# A minibinder for an excisionase family DNA binding protein

The surface this binder covers combines an exposed β-strand edge with a neighbouring helical face, lined with nonpolar side chains and bordered by charged ones. It belongs to an excisionase family DNA binding protein from Nitrobacteraceae, and the sequence may represent just one domain. Structures and binding effects alike are computed, not measured, and may be mistaken.

Target: MAEAMTRLKVEAIEREEARKGANFLERAIALEHAGLFLTSANGKKVTVEMPPTLMLVLKTLLRTLADTGEALVLSPDLEISPEKAAEILGISRPLVYQRMDAGKLPFRSVGTHRRVRVDDVVNLKKAEDERRALAAALSADTEDLEANYAKPGQSSS

Starting binder, 91 residues: GRYTARLYIYKDRNRIRFDLFDDDDDDGDGPPSFSAELYFKPKPDASEEDVEAIFDDGVAFAKIFAVLVRKLAQAGAIDFDQLYQFFESAQ

Modelled complex:
Amino acid sequence: MAEAMTRLKVEAIEREEARKGANFLERAIALEHAGLFLTSANGKKVTVEMPPTLMLVLKTLLRTLADTGEALVLSPDLEISPEKAAEILGISRPLVYQRMDAGKLPFRSVGTHRRVRVDDVVNLKKAEDERRALAAALSADTEDLEANYAKPGQSSS
Amino acid sequence: GRYTARLYIYKDRNRIRFDLFDDDDDDGDGPPSFSAELYFKPKPDASEEDVEAIFDDGVAFAKIFAVLVRKLAQAGAIDFDQLYQFFESAQ
Repeated sequence: MAEAMTRLKVEAIEREEARKGANFLERAIALEHAGLFLTSANGKKVTVEMPPTLMLVLKTLLRTLADTGEALVLSPDLEISPEKAAEILGISRPLVYQRMDAGKLPFRSVGTHRRVRVDDVVNLKKAEDERRALAAALSADTEDLEANYAKPGQSSS
Repeated sequence: GRYTARLYIYKDRNRIRFDLFDDDDDDGDGPPSFSAELYFKPKPDASEEDVEAIFDDGVAFAKIFAVLVRKLAQAGAIDFDQLYQFFESAQ
């Protein structure tokens, strides 16, 4: 697959099937075993047991589809535009450029355009999500959050 | 191409198969382009209620898995040899 970012979309009826399918994978503790028999048109046959990592990946995908009707599949070794990075990070494009200029998001220049590795975007997202979670936890005990100071818990950095 | 999915449910054996048939192939009795069969075994101490719920959810899993495989194949994002190799490597 040459695409760095692929969007899967499903219809409303398929979202319910995705939710129930994720429940199937979640109920694996009630199974002695589970697996797949796969047969291609040329007669190739493989038996795939459901290892924990495969179950986790499929469960995550199905829950995402159930919750929103779509999922983004990312290729960590490929490059994307700052616009696509903004979609992944959940921030505006100017804020993506700010992270690049501050040295927080590695990039390379191709002419007048910038390219970023998907892996670097994912790592930045993880770091920023952890910082937001920490900030929210630290501010959870301040019941006077509407005082004269800015509300904690949301950060664009 | 385009594909049609057919689902086969074998409740007495806890197996659910789907076949994908190429819509451009007029041979209605020909082999499917891709076939997958989910199998599972509930733990011996699982309640009848849990077994029934697991089976119902397994049917839904097979349905959505077939939908996703078909969408990817029809979009040209994968071919069935790549998908077969992906699952083989996941073992």

The binder's strand 3 pairs with the target strand around G35 to T39. Its helix 1 lies across the target's helical face, while helix 2 meets target L38, V46 and V48. Each design is made from the current lead, initially the starting binder, and compared with it. Edits always refer to binder residues.

## Helix 1 and the charged rim

With the current lead as the baseline, D57→L + E88→A sharply lowers predicted affinity. Binder D57 rests against target K20 and F24 and forms a salt bridge with R27. Leucine keeps the first two contacts and adds N23, but has no charge to offer the arginine. Binder D50 picks up R27, apparently without compensating. On helix 2, A88 largely loses touch with target V46.

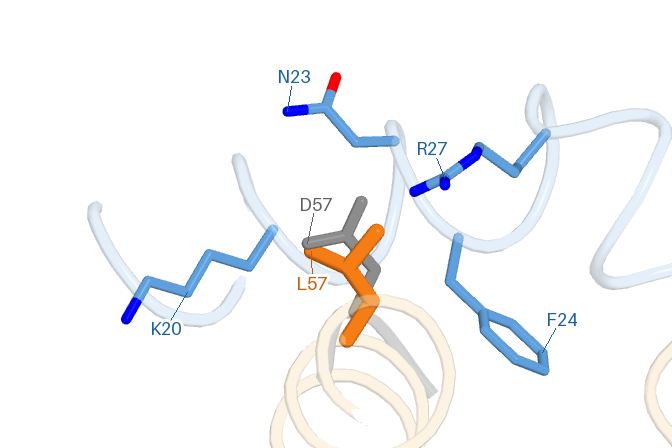
D57→L beside target K20, N23, F24 and R27, with the old side chain gray, the new one orange and target residues blue. Throughout, dashed lines are the polar contacts of just the one model drawn; a bond that most other predictions lack is treated as absent in the text.

Swapped into the current lead, D57→N + I64→L severely impairs modelled binding. Asparagine is nearly aspartate's shape and still meets target K20 and F24, but the R27 salt bridge goes. Binder L64 keeps target E17, A18 and L62 while losing E14. The missing charge is a suspect shared with the previous design, though neither isolates it.

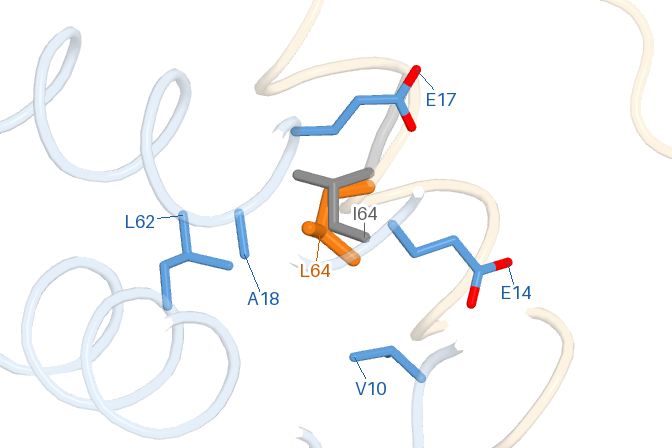
I64→L among target V10, E14, E17, A18 and L62.

## Strand 3 and the target's strand edge

F40→Y + K43→L roughly matches the current lead in the predictions. Tyrosine preserves the ring's contacts with target F24, L31 and A34. In the following loop, binder L43 gives up hydrogen bonds to the backbone of target I29 and A30, but lies against A30, L31 and E32. Those bonds may be dispensable, or the new contact may offset them. Neither edit is kept.

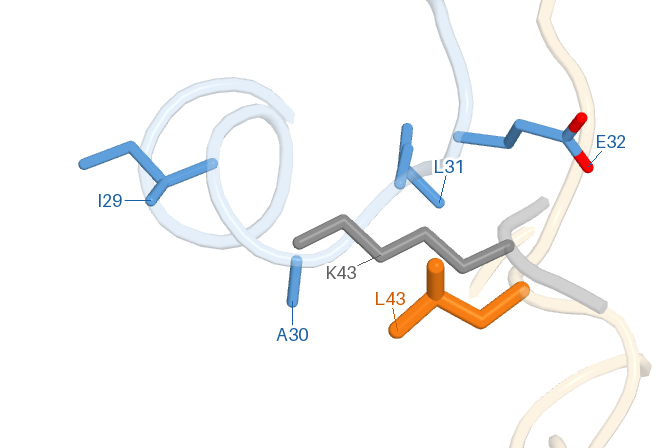
K43→L near target I29, A30, L31 and E32.

In silico, L38→M + D57→M should greatly reduce affinity. Binder L38 spans target F24 and L36, whereas methionine holds only L36. Binder M57 lies along target N23, F24 and R27 but cannot pair charges with the arginine. Every replacement at 57 has now accompanied a large predicted loss, which suggests that the carboxylate matters.

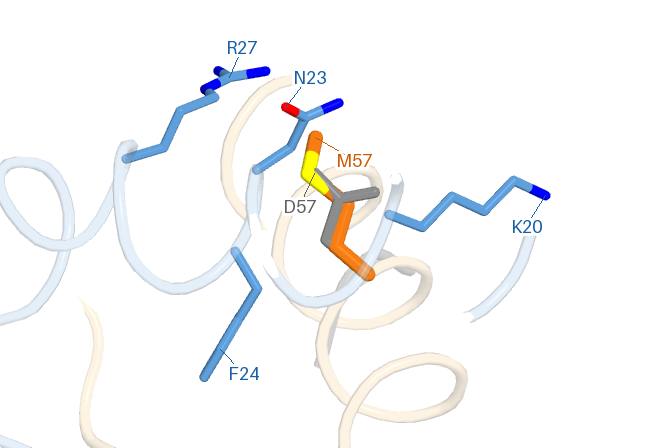
D57→M beside target K20, N23, F24 and R27.

The A36→K + Y39→W variant is expected to bind much more weakly than the current lead. Binder Y39 stretches over target H33 through F37, reaches T47 and makes a backbone hydrogen bond with G35. Tryptophan retains only the F37 contact, so its larger ring may disturb the strand pairing. Binder A36 just grazes target F37 and L38, and lysine finds no lasting partner.

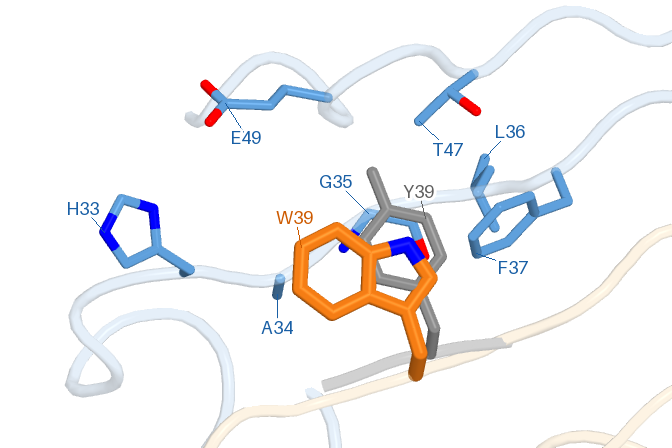
Y39→W over target H33 to F37, T47 and E49.

As a variant of the current lead, K41→N + P44→H is predicted to be about equally effective. Binder N41 loses the lysine's salt bridge and backbone bond with target E32, keeping the backbone bond with H33. Binder P44 only brushes E32, and histidine stays clear. This salt bridge seems to contribute little, as is common for exposed ion pairs. The lead is unchanged.

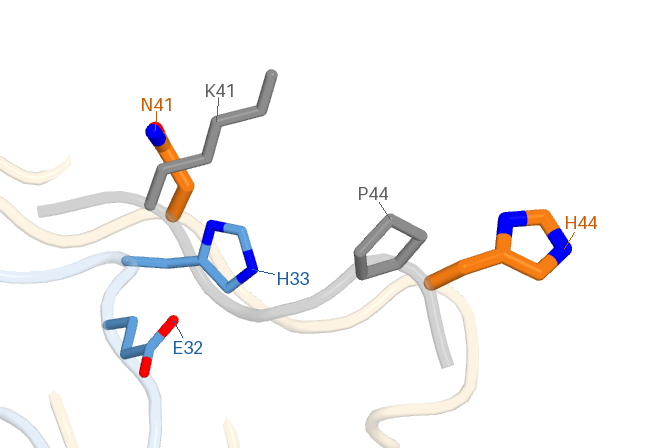
K41→N and P44→H near target E32 and H33.

Relative to the current lead, S35→T + F40→H lowers computed affinity steeply. Binder T35 touches target T39 but loses serine's backbone hydrogen bond to it. Binder H40 keeps target F24 and lets go of L31 and A34. A smaller, more polar ring probably suits this nonpolar patch less well than phenylalanine or tyrosine, though the lost strand bond could matter too.

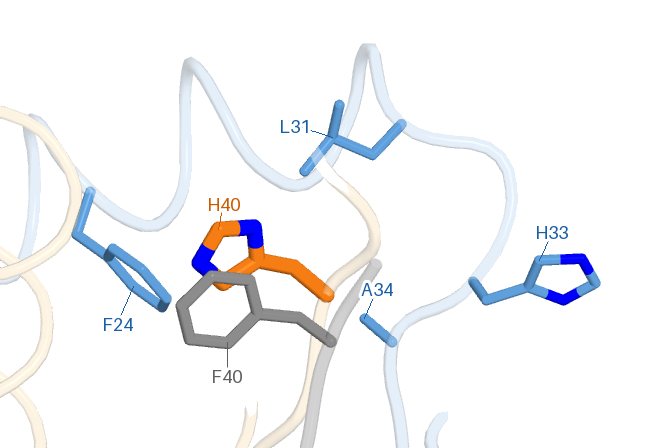
F40→H among target F24, L31, H33 and A34.

## The binder's helices and the strand beside them

Introduced into the current lead, L68→V + A90→Y boosts predicted binding. On helix 1, position 68 trades target L65 for L8, and binder K71 and L72 gain target L8 and V73 respectively. On helix 2, A90 has no regular partner, while tyrosine covers target P51, T53 and L54. Burying this extra surface is a plausible benefit, but the two edits cannot be credited separately. Both are carried forward in the new lead.

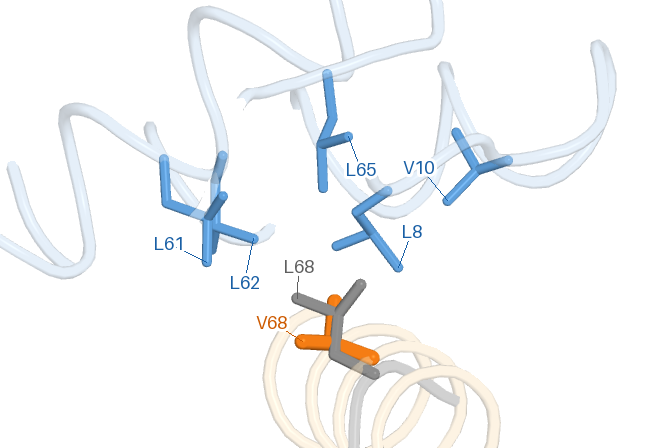
L68→V among target L8, V10, L61, L62 and L65.

E37→D + F40→L underperforms the current lead in modelled binding. Binder D37 keeps the backbone bond with target F37 and adds a hydrogen bond to T39. Binder L40 holds target F24 but loses A34, and neighbouring binder Y39 slips off target H33, G35 and L36. Leucine is nonpolar, yet it may lack the breadth of a six-membered ring needed to seat this stretch.

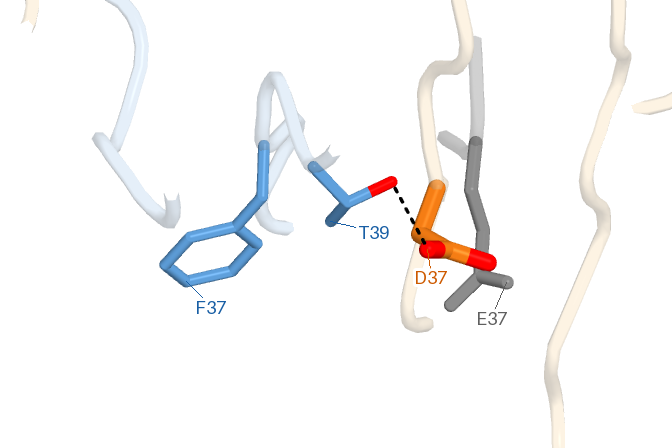
E37→D beside target F37 and T39.

By computation, F34→Y + F65→Y should reduce affinity. Each edit adds a hydroxyl to a ring that meets a leucine: binder F34 sits against target L38, and binder F65 against target L36. Both contacts become marginal, and binder V68 loses target L8. A hydroxyl is costly to bury without a hydrogen-bond partner, which may explain the trouble at either site.

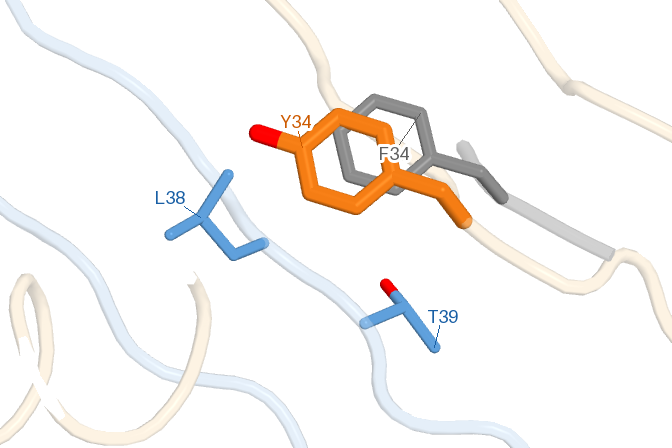
F34→Y near target L38 and T39.

Next to the current lead, the Y39→S + Y90→H variant is predicted to bind more weakly. Binder S39 keeps the backbone bond with target G35 and touches F37, but loses the tyrosine's contacts with H33, L36 and T47 and its hydrogen bond to E49. Binder H90 leaves target P51, T53 and L54 uncovered. Both losses could contribute, and at 39 neither a larger nor a smaller side chain has reproduced tyrosine's fit.

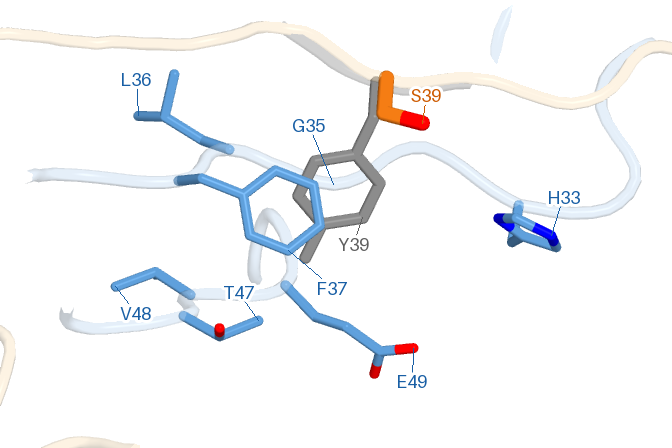
Y39→S over target H33, G35, L36, F37 and T47 to E49.

## The nonpolar middle and its margins

D50→E + F61→V is expected to be a far weaker binder than the current lead. Binder F61 nestles among target G21, F24, L25 and L62, with the glycine leaving room for its ring. Valine reaches only G21 and L25, probably leaving a gap, and binder L38 also loses target F24. Position 50 moves from a faint contact with target R27 to resting on A30.

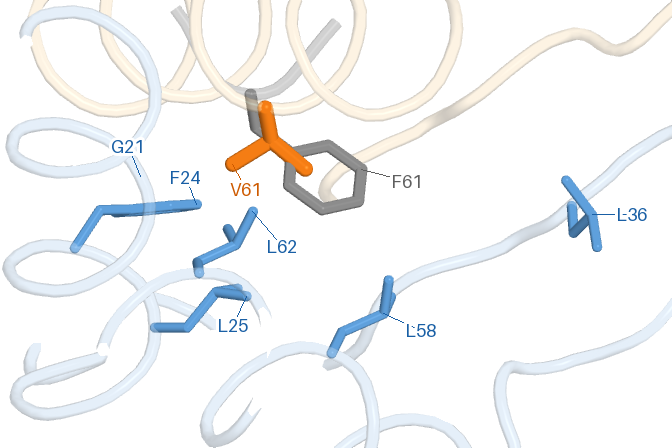
F61→V among target G21, F24, L25, L36, L58 and L62.

Measured against the current lead's prediction, F40→Y + A77→E leaves computed affinity near baseline. Binder Y40 keeps target F24 and A34 and also meets L31, while binder E77 touches target T6 just as alanine does. Position 40 again appears to accept a hydroxyl so long as the six-membered ring remains. The lead stays as it is.

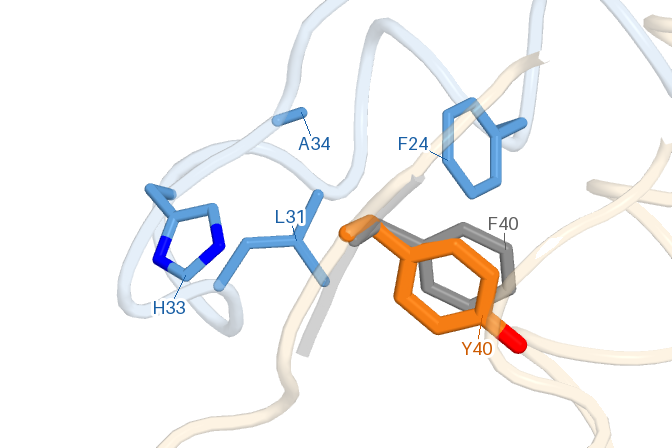
F40→Y among target F24, L31, H33 and A34.

Placed in the current lead, F65→K + R70→Y badly impairs predicted binding. Binder K65 all but loses the phenylalanine's contact with target L36, and position 70 has no consistent target partner as either arginine or tyrosine. As with tyrosine at 65, a polar group replaces a purely nonpolar ring beside a leucine, and a charge would be harder still to bury.

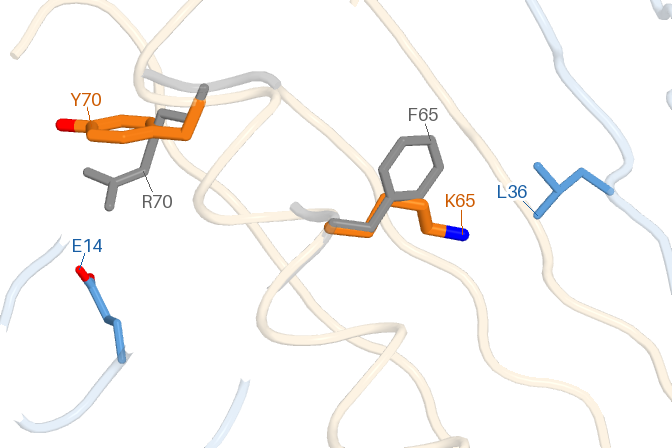
F65→K and R70→Y with target E14 and L36.

I54→L + F87→L falls short of the current lead in predicted affinity. Binder L54 keeps target F24 and L31 and adds R27 and A30. Binder F87 bridges target L36, L38 and L54, whereas leucine gives these up and meets only V46. The lost reach at 87 looks the likelier cause.

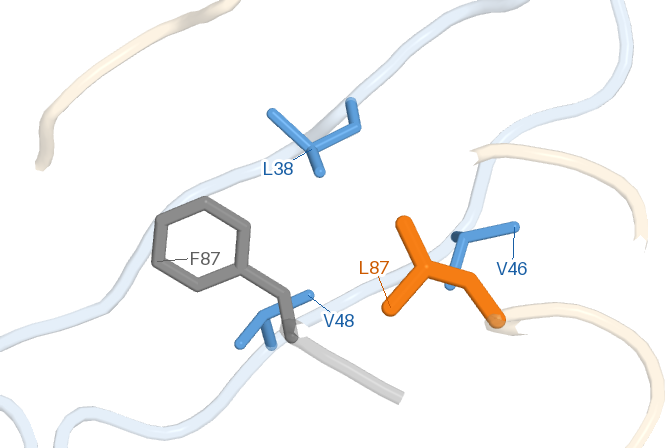
F87→L near target L38, V46 and V48, with the old binder laid onto the new pose.

## The paired strands and their flanks

In the models, S35→L + D50→Y should cut affinity substantially. Binder L35 keeps the backbone bond with target T39 and adds side-chain contact. Binder Y50 exchanges a glancing contact with target R27 for one with A30. Binder K43 loses its bonds to target I29 and A30, but an earlier design shed those without predicted cost. The contacts do not explain so large a drop.

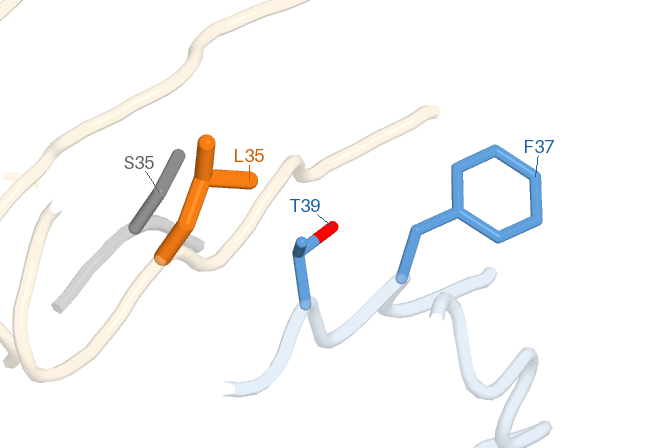
S35→L beside target F37 and T39.

Set beside the current lead, the L38→A + A77→P variant has much weaker modelled binding. Binder A38 keeps target F24 but loses L36, the reverse of methionine at this position. Of the three, only leucine holds both, which may be why it suits the site. Binder P77 loses target T6, and proline could also distort its loop.

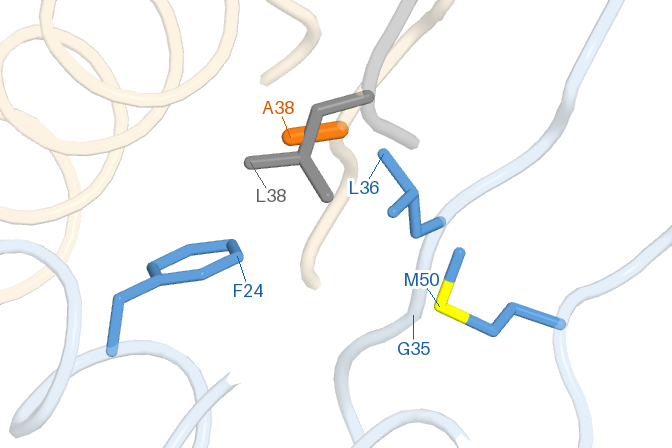
L38→A near target F24, G35, L36 and M50.

A60→S + Y84→M is predicted to be a stronger binder than the current lead. Binder S60 keeps alanine's contacts with target E17 and K20 and adds a hydrogen bond to E17, which also gains a salt bridge from binder K63. Binder M84 loses tyrosine's hydrogen bonds to the backbone of target T39 and S40, but still lies against L38, T39, K44 and V46 and adds K45. The polar links to E17, methionine's flexible fit or both could account for the gain. Both edits are kept.

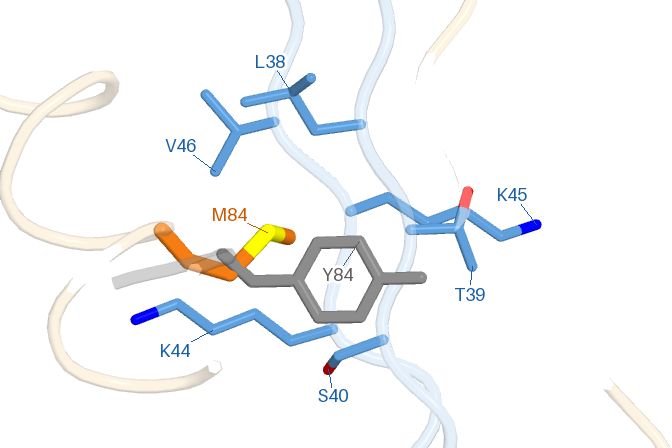
Y84→M among target L38, T39, S40, K44, K45 and V46.

## The assembled interface

The best design overall carries A60→S + L68→V + Y84→M + A90→Y. It is predicted to bind far better than the starting binder, and its interface is modelled with confidence.

Final binder: GRYTARLYIYKDRNRIRFDLFDDDDDDGDGPPSFSAELYFKPKPDASEEDVEAIFDDGVSFAKIFAVVVRKLAQAGAIDFDQLMQFFESYQ

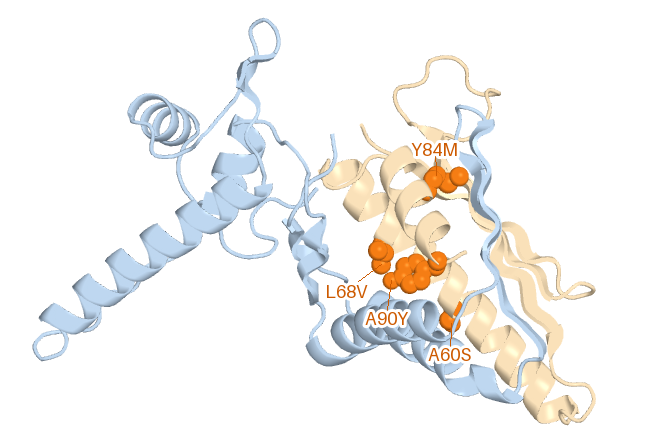
The final complex, with the target pale blue, the binder pale orange and side chains that differ from the start shown as orange spheres.

## What this target wants from a binder

Because the edits came in pairs, these preferences are inferences. The predictions favor a binder strand paired with the target's edge through backbone bonds from S35, E37, Y39 and K41, with tyrosine at 39 lying across the target strand. Around target F24, L36 and L38 they favor closely fitted nonpolar side chains: leucine at binder 38, phenylalanine or tyrosine at 40, and phenylalanine at 61, 65 and 87.

At the rim, they favor binder D57 opposite target R27 and S60 beside target E17. They also favor binder V68 against target L8, M84 against target L38 and V46, and Y90 over target P51, T53 and L54. Binder positions 41, 43 and 44 appear more forgiving.

The changes to avoid, according to the predictions, are removing the charge at binder 57, shrinking the central nonpolar side chains, putting polar groups at 65 and replacing Y39 with tryptophan or serine. Larger residues at 35 and 50 also accompany large predicted losses, for less clear reasons.